Designing a minibinder against Legionellaceae MazG

The target is the nucleoside triphosphate pyrophosphohydrolase/pyrophosphatase MazG from Legionellaceae, or possibly one domain of it. The binding site lies toward the C-terminal end of the sequence and spans helix, strands and loops.

Target sequence: MKQTIFDDIEHLEKEAILLGLRWETNAQIMAQIRSECLEIEEHLEAKDNREALQDEIGDLLHAVFSLCTYCNFDTELTLRKSLDKFEHRLNAVRAIAKEQGLENLQGKSFDELMRYWEMAKQRTMIPESAGVRGTKKALQLWEKVTQKELILNNVWCGQCSGVCRMISPVAIENSRTITLEGECATCGVKVARYLDEA

Starting binder, 76 residues: SHRILSLREISNMIRELLRKYPHQLGSDANEVIARIMSRAINNLAEEGDVTEREFLDIARSVLARVGDFSEIIAQL

Predicted starting complex, target first:
Amino acid sequence: MKQTIFDDIEHLEKEAILLGLRWETNAQIMAQIRSECLEIEEHLEAKDNREALQDEIGDLLHAVFSLCTYCNFDTELTLRKSLDKFEHRLNAVRAIAKEQGLENLQGKSFDELMRYWEMAKQRTMIPESAGVRGTKKALQLWEKVTQKELILNNVWCGQCSGVCRMISPVAIENSRTITLEGECATCGVKVARYLDEA
Amino acid sequence: SHRILSLREISNMIRELLRKYPHQLGSDANEVIARIMSRAINNLAEEGDVTEREFLDIARSVLARVGDFSEIIAQL
Repeated sequence: MKQTIFDDIEHLEKEAILLGLRWETNAQIMAQIRSECLEIEEHLEAKDNREALQDEIGDLLHAVFSLCTYCNFDTELTLRKSLDKFEHRLNAVRAIAKEQGLENLQGKSFDELMRYWEMAKQRTMIPESAGVRGTKKALQLWEKVTQKELILNNVWCGQCSGVCRMISPVAIENSRTITLEGECATCGVKVARYLDEA
Repeated sequence: SHRILSLREISNMIRELLRKYPHQLGSDANEVIARIMSRAINNLAEEGDVTEREFLDIARSVLARVGDFSEIIAQL
């Protein structure tokens, strides 16, 4: 029913490949991205044609999503994953400011703002080997779980009516157990995985 | 039955539940199915297999826990 910009990107990339317009190497794609970055920098320094600047930024956005498609990643899921991380850190920054009696961080220097961001990163940090986010207590429970990959790769997706891999998993404490919440790697809808102690 | 189920067979049994009882499961369908799948995979992880009997026992247990699904339970 509702066609998204991500649907348009995937459609046009497929049409281009069918016509014979495809990337052969990683270097070709990366050269294109660097070229767009250089054009943007030039226009920003010159502060001239704003329409051209906007066009160049659009070209960079397209090139990045083209890279995403080249790597066989879903474009919407890829961006969602990044935005979820940003949202979690933003919420942590808000909490830290509130604990210090501040409604916001307006007027702070850039160095001060980076310190708040770094504190938020520490507060939301998930062990590299885990790949699962959550509170300290929820992660302690998750560490006890055996065969984590089997669990994460066999999650029910109501939209797909089938088994999927959960991405961007967050462990949420429920009494003495946890629930994992994340997205279906195939279609992106929210999915849940219950970890009862039985 | 002591027949060991593959992951594909487990998924198929879940789809059949959804097909047969959409009205009775109602708004609880997603939770019920997610819990059945979760418990079946937990058993597979710990025991190495899941039999058809074990799967049906899991399904009955989840249904009884989530709500009043006595008619579905009786038909399993």

All structures here are computed models, and the outcomes are predictions drawn from them, not measurements. Each candidate is made from the baseline, meaning the best design so far, and compared with it.

1. In the starting binder, Ile14 and Arg15 of helix 1 meet the target's Trp156 and Ser161 backbone respectively, while Ala45 of helix 2 contacts its Gln147. How would the binder fare with I14R/R15E/A45E? Likely far worse than the baseline. The model finds no reliable placement, and the harm cannot be assigned to any one of these charge changes.

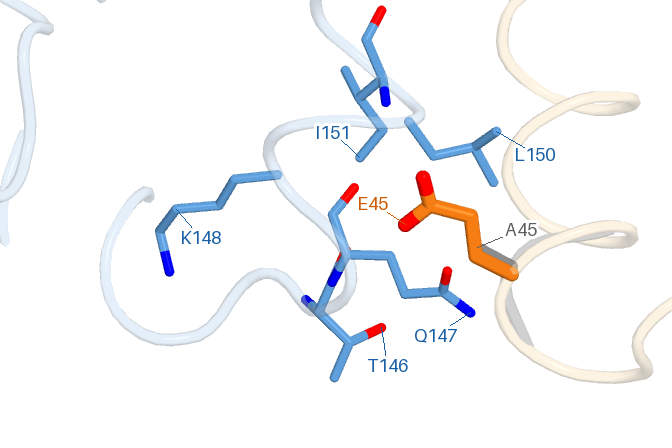
A45E is overlaid on the baseline pose near target Gln147 and Leu150, with the old side chain gray, the new one orange and target residues blue. The close-ups each come from a single predicted structure, whose polar contacts are dashed; the text goes by what most predictions agree on, which may be fewer bonds.

2. Binder Ser38, in helix 2, nestles against target Arg193 and Tyr194 and hydrogen-bonds with both. Would S38W mature affinity? No, it is predicted to erode it severely. The binding geometry becomes uncertain, plausibly because an indole cannot fit where serine sat.

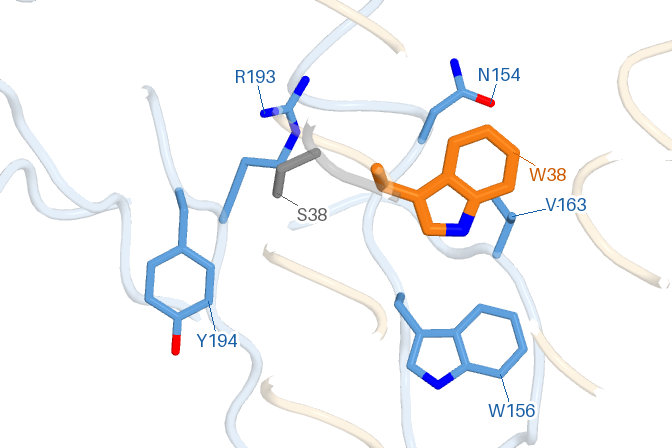
S38W is overlaid on the baseline pose beside target Trp156, Arg193 and Tyr194.

3. Binder Ser11 grazes target Trp156 and Val163, Ile33 rests on Trp156, and Asn42 hydrogen-bonds to Arg193. Does S11R/I33F/N42Q give the target a stronger partner? No, a much weaker one is expected. No dependable complex emerges. All three side chains grow, so crowding is a possible cause.

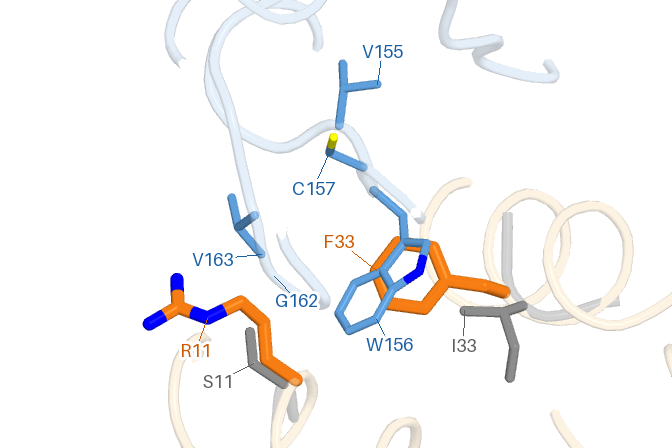
S11R and I33F are superimposed on the baseline pose near target Trp156 and Val163.

4. Would S38Y, replacing the same serine beside target Arg193 and Tyr194, be a gain or a loss for binding? A large predicted loss. The binder again lacks a credible position, which suggests too little room for an aromatic ring.

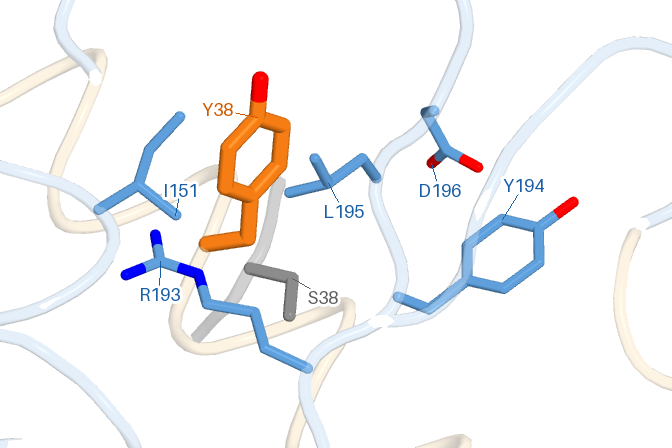
S38Y is shown with target Arg193, Tyr194 and Asp196.

5. Binder Met37 lies on target Trp156, Arg39 brushes Asp196, and Ile41 sits among Leu150, Ile151, Asn154 and Arg193. How would M37F/R39T/I41R compare with the baseline? Likely far worse. Its contacts cannot be modeled reliably. A charge in Ile41's partly nonpolar niche is one suspect, though this candidate does not isolate it.

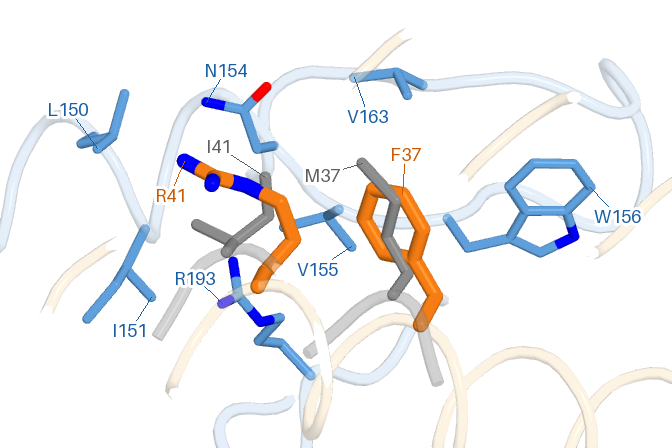
I41R and M37F appear with target Leu150, Ile151, Trp156 and Arg193.

6. Binder Ala34, in helix 2, sits against target Tyr194. Is A34K an affinity-maturing substitution? No, computed affinity falls. No clear binding mode remains, perhaps because a long, charged lysine suits this spot less well than a methyl group.

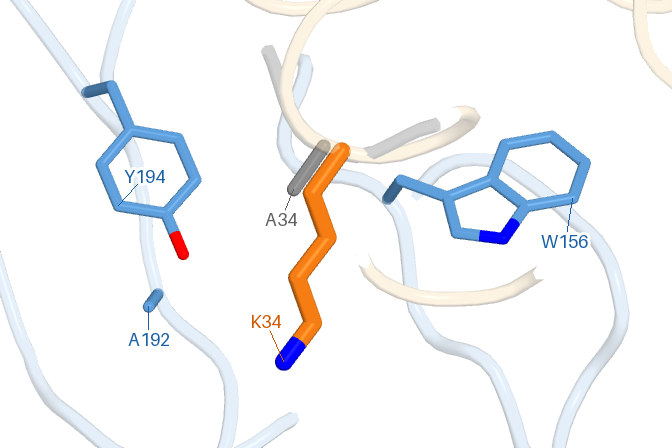
A34K is shown near target Trp156, Ala192 and Tyr194.

7. Binder Ile33 touches target Trp156, Ser38 engages Arg193 and Tyr194, and Arg65 of helix 3 forms a salt bridge with Asp196. Does I33R/S38E/R65H make a stronger partner? No, the prediction is a far weaker one. With no trustworthy placement the cause stays open, although enlarging Ser38 has already proved costly twice.

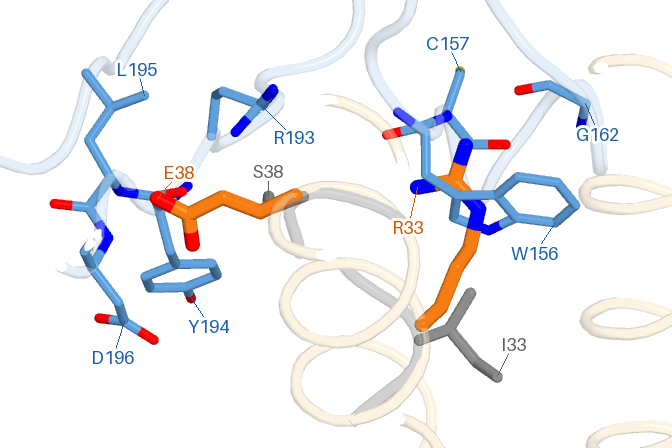
S38E and I33R are overlaid on the baseline pose near target Trp156, Arg193 and Tyr194.

8. Is I33A, which shortens the binder's helix 2 side chain on target Trp156, a gain or a loss? A large predicted gain, and this candidate becomes the baseline. Ala33 still rests on Trp156, so the contacts alone do not explain the difference. Removing the branched side chain may let the helix settle more comfortably against the ring.

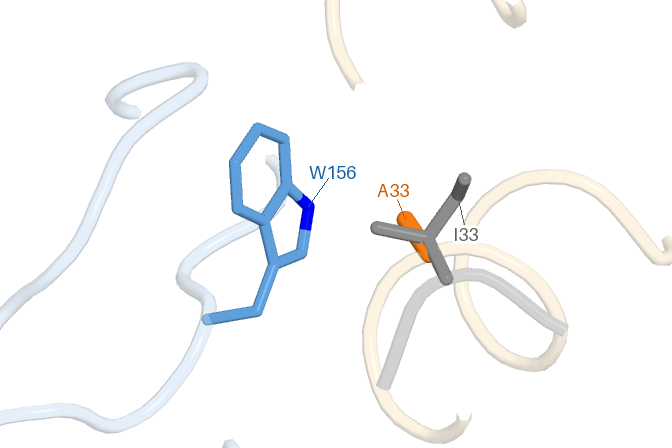
I33A is shown beside target Trp156.

9. In the new baseline, Arg39 of binder helix 2 leans on target Glu197. Were the binder to carry R39K, how would it fare? Likely on par, so Arg39 stays. Lys39 hydrogen-bonds to the Glu197 backbone, and one long, positive side chain seems to serve as well as the other.

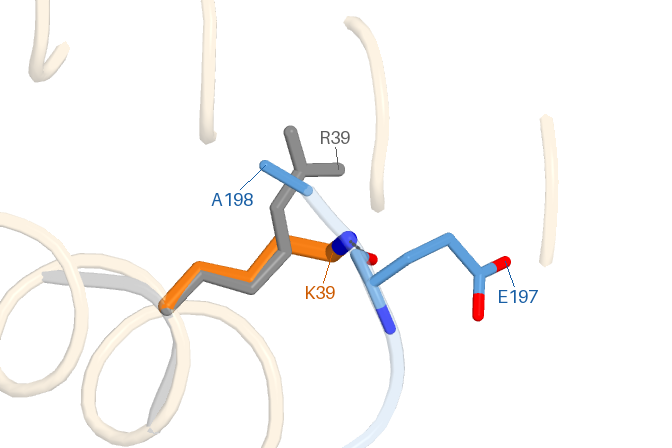
R39K appears near target Glu197 and Ala198, with the old binder laid onto the new pose.

10. Binder Asn30, in helix 2, only skims target Trp156 and Gly158. Would N30D mature affinity? No, predicted affinity stays flat and the baseline stands. Asp30 makes the same glancing contacts, probably too peripheral for its charge to matter.

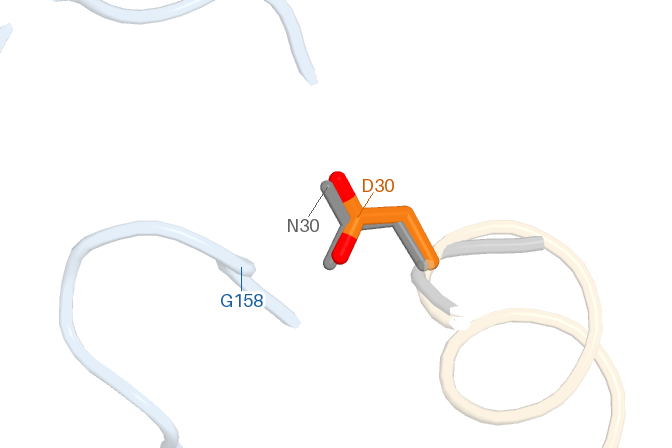
N30D is shown next to target Gly158.

11. Binder Glu31 grazes target Tyr194, Met37 covers Trp156 and Val163, and Asn42 hydrogen-bonds to Arg193. Does E31Y/M37L/N42Y give the target a stronger partner? No, a much weaker one in the model. Tyr31 lies against Tyr194, Leu37 adds target Val155, and binder Leu18 reaches Trp156. However, Tyr42 only brushes Arg193, and the binder loses Ala45's backbone hydrogen bond to Gln147 and Arg65's salt bridge to Asp196. The extra packing apparently cannot repay these polar losses.

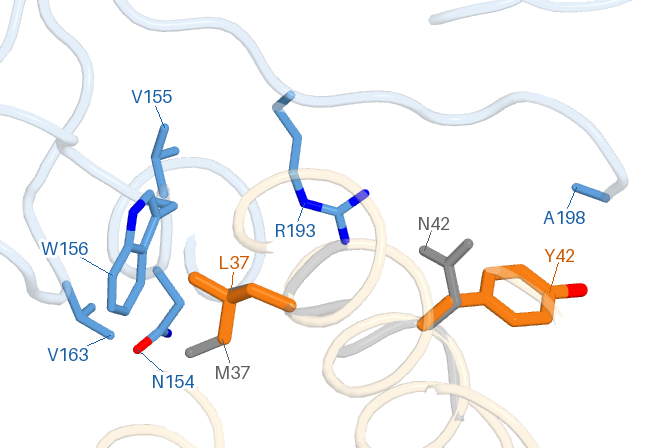
M37L and N42Y appear near target Val155, Trp156 and Arg193, with the old binder laid onto the new pose.

12. Binder Ile41 fits against target Leu150, Ile151, Asn154 and Arg193. Would I41N be a gain or a loss? A heavy predicted loss. Asn41 keeps only Asn154, hydrogen-bonding to its backbone, and binder Ala45 stops packing against Gln147. The new bond seems a poor trade for hydrophobic contact with Leu150 and Ile151.

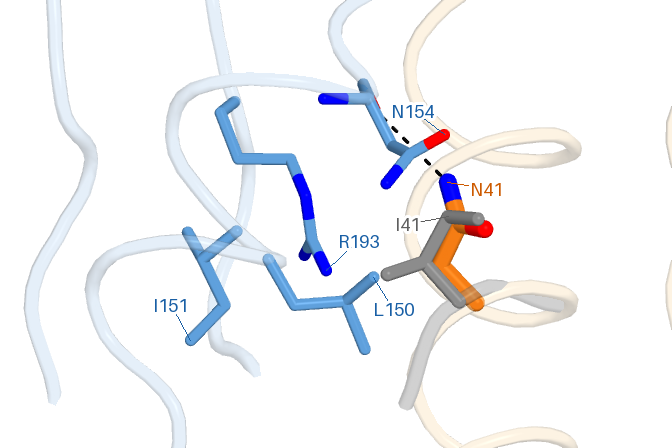
I41N is shown among target Leu150, Ile151, Asn154 and Arg193.

13. Binder Arg39, Asn42 and Arg65 engage target Glu197, Arg193 and Asp196 respectively. How would R39H/N42K/R65E fare? Likely far worse than the baseline. His39 gains a hydrogen bond to Asp196 and binder Ser38 gains one to Arg193, but Lys42 makes only faint contacts and Glu65 sits close to the negative Asp196. Turning a salt bridge into repulsion probably contributes, as may losing Asn42's bond.

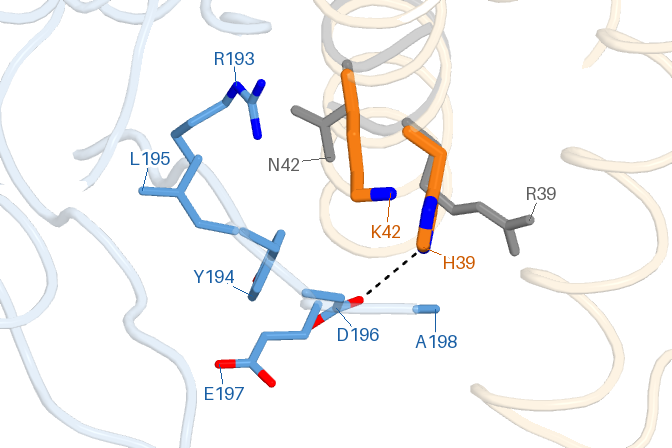
N42K and R39H are shown along target Arg193 through Ala198.

14. Binder Leu7, in helix 1, hardly reaches target Asn154. Would L7I count as affinity-maturing? Yes, predicted affinity rises, and L7I joins I33A in the baseline. Ile7 sits more fully against Asn154, suggesting that branching nearer the backbone fits this surface better.

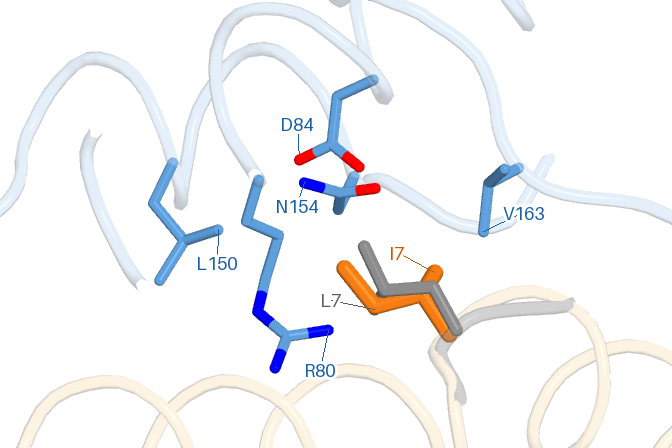
L7I appears near target Leu150, Asn154 and Val163, with the old binder laid onto the new pose.

15. Binder Glu46, in helix 2, has no lasting contact with the target. Does E46R make a stronger partner? No, an equivalent one by prediction, so the baseline is unchanged. Arg46 forms a salt bridge with target Glu197 and the binder shifts position. That shift, or the cost of shedding water, may offset the attraction.

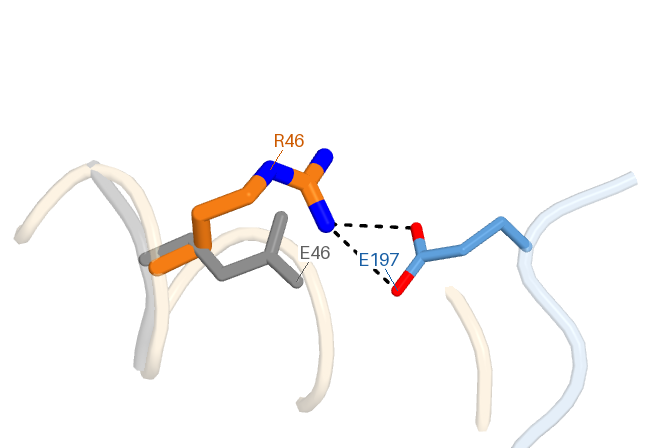
E46R is shown with target Glu197.

16. Binder Phe69 lies in a loop and makes no consistent contact with the target. Is F69Y a gain or a loss? Neither is predicted, and Phe69 stays. Tyr69 is equally disengaged, so its hydroxyl presumably has nothing on the target to act on.

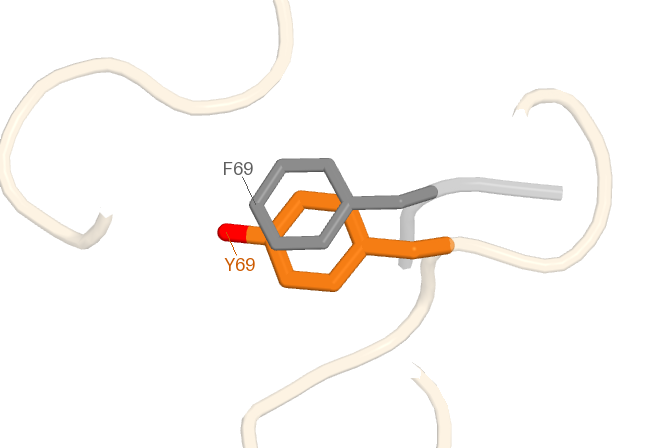
F69Y is shown with no target residue close enough to draw.

17. Binder Ser11 lightly touches target Trp156, Ser161, Gly162 and Val163, Leu44 rests on Leu150, and Glu46 has no steady partner. How would S11A/L44I/E46R fare? Likely better than the baseline, and all three are kept. Ala11 grazes only Trp156, Ile44 stays on Leu150, and both Arg46 and binder Arg39 form salt bridges with Glu197. Since E46R alone is neutral, the gain probably needs S11A or L44I, perhaps together with those bridges.

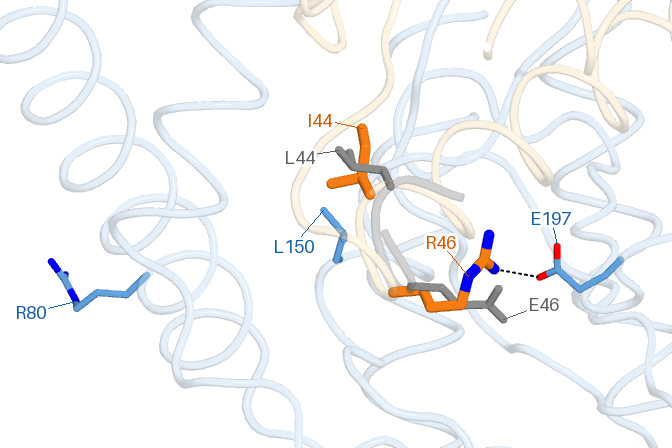
L44I and E46R are shown with target Arg80, Leu150 and Glu197.

The best design carries L7I/S11A/I33A/L44I/E46R. Its interface is modeled with confidence, and it is predicted to bind far better than the start.

Final sequence: SHRILSIREIANMIRELLRKYPHQLGSDANEVAARIMSRAINNIAREGDVTEREFLDIARSVLARVGDFSEIIAQL

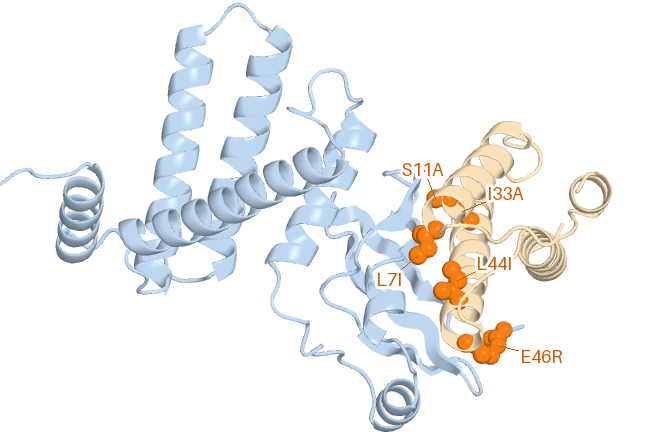
The final complex shows the target in pale blue and the binder in pale orange, with side chains that differ from the start as orange spheres.

The predictions favor an interface carried by binder helix 2, with small side chains at three positions: Ala33 on target Trp156, Ala34 on Tyr194, and Ser38 against Arg193 and Tyr194. They also favor hydrophobic Ile41 on target Leu150 and Ile151, and Ile7 from helix 1 on Asn154. Binder Ile14, Met37 and Ile44 extend the nonpolar contact, though none is tested alone.

Around that core, the favored design keeps binder Asn42 bonded to target Arg193, pairs Arg35 and Arg65 with Asp196, and pairs Arg39 and Arg46 with Glu197. The predictions argue against bulk at binder positions 33 and 38, lysine at 34, a polar residue at 41 and, less certainly, a negative charge facing target Asp196. An added hydrogen bond or salt bridge does not by itself ensure better predicted binding.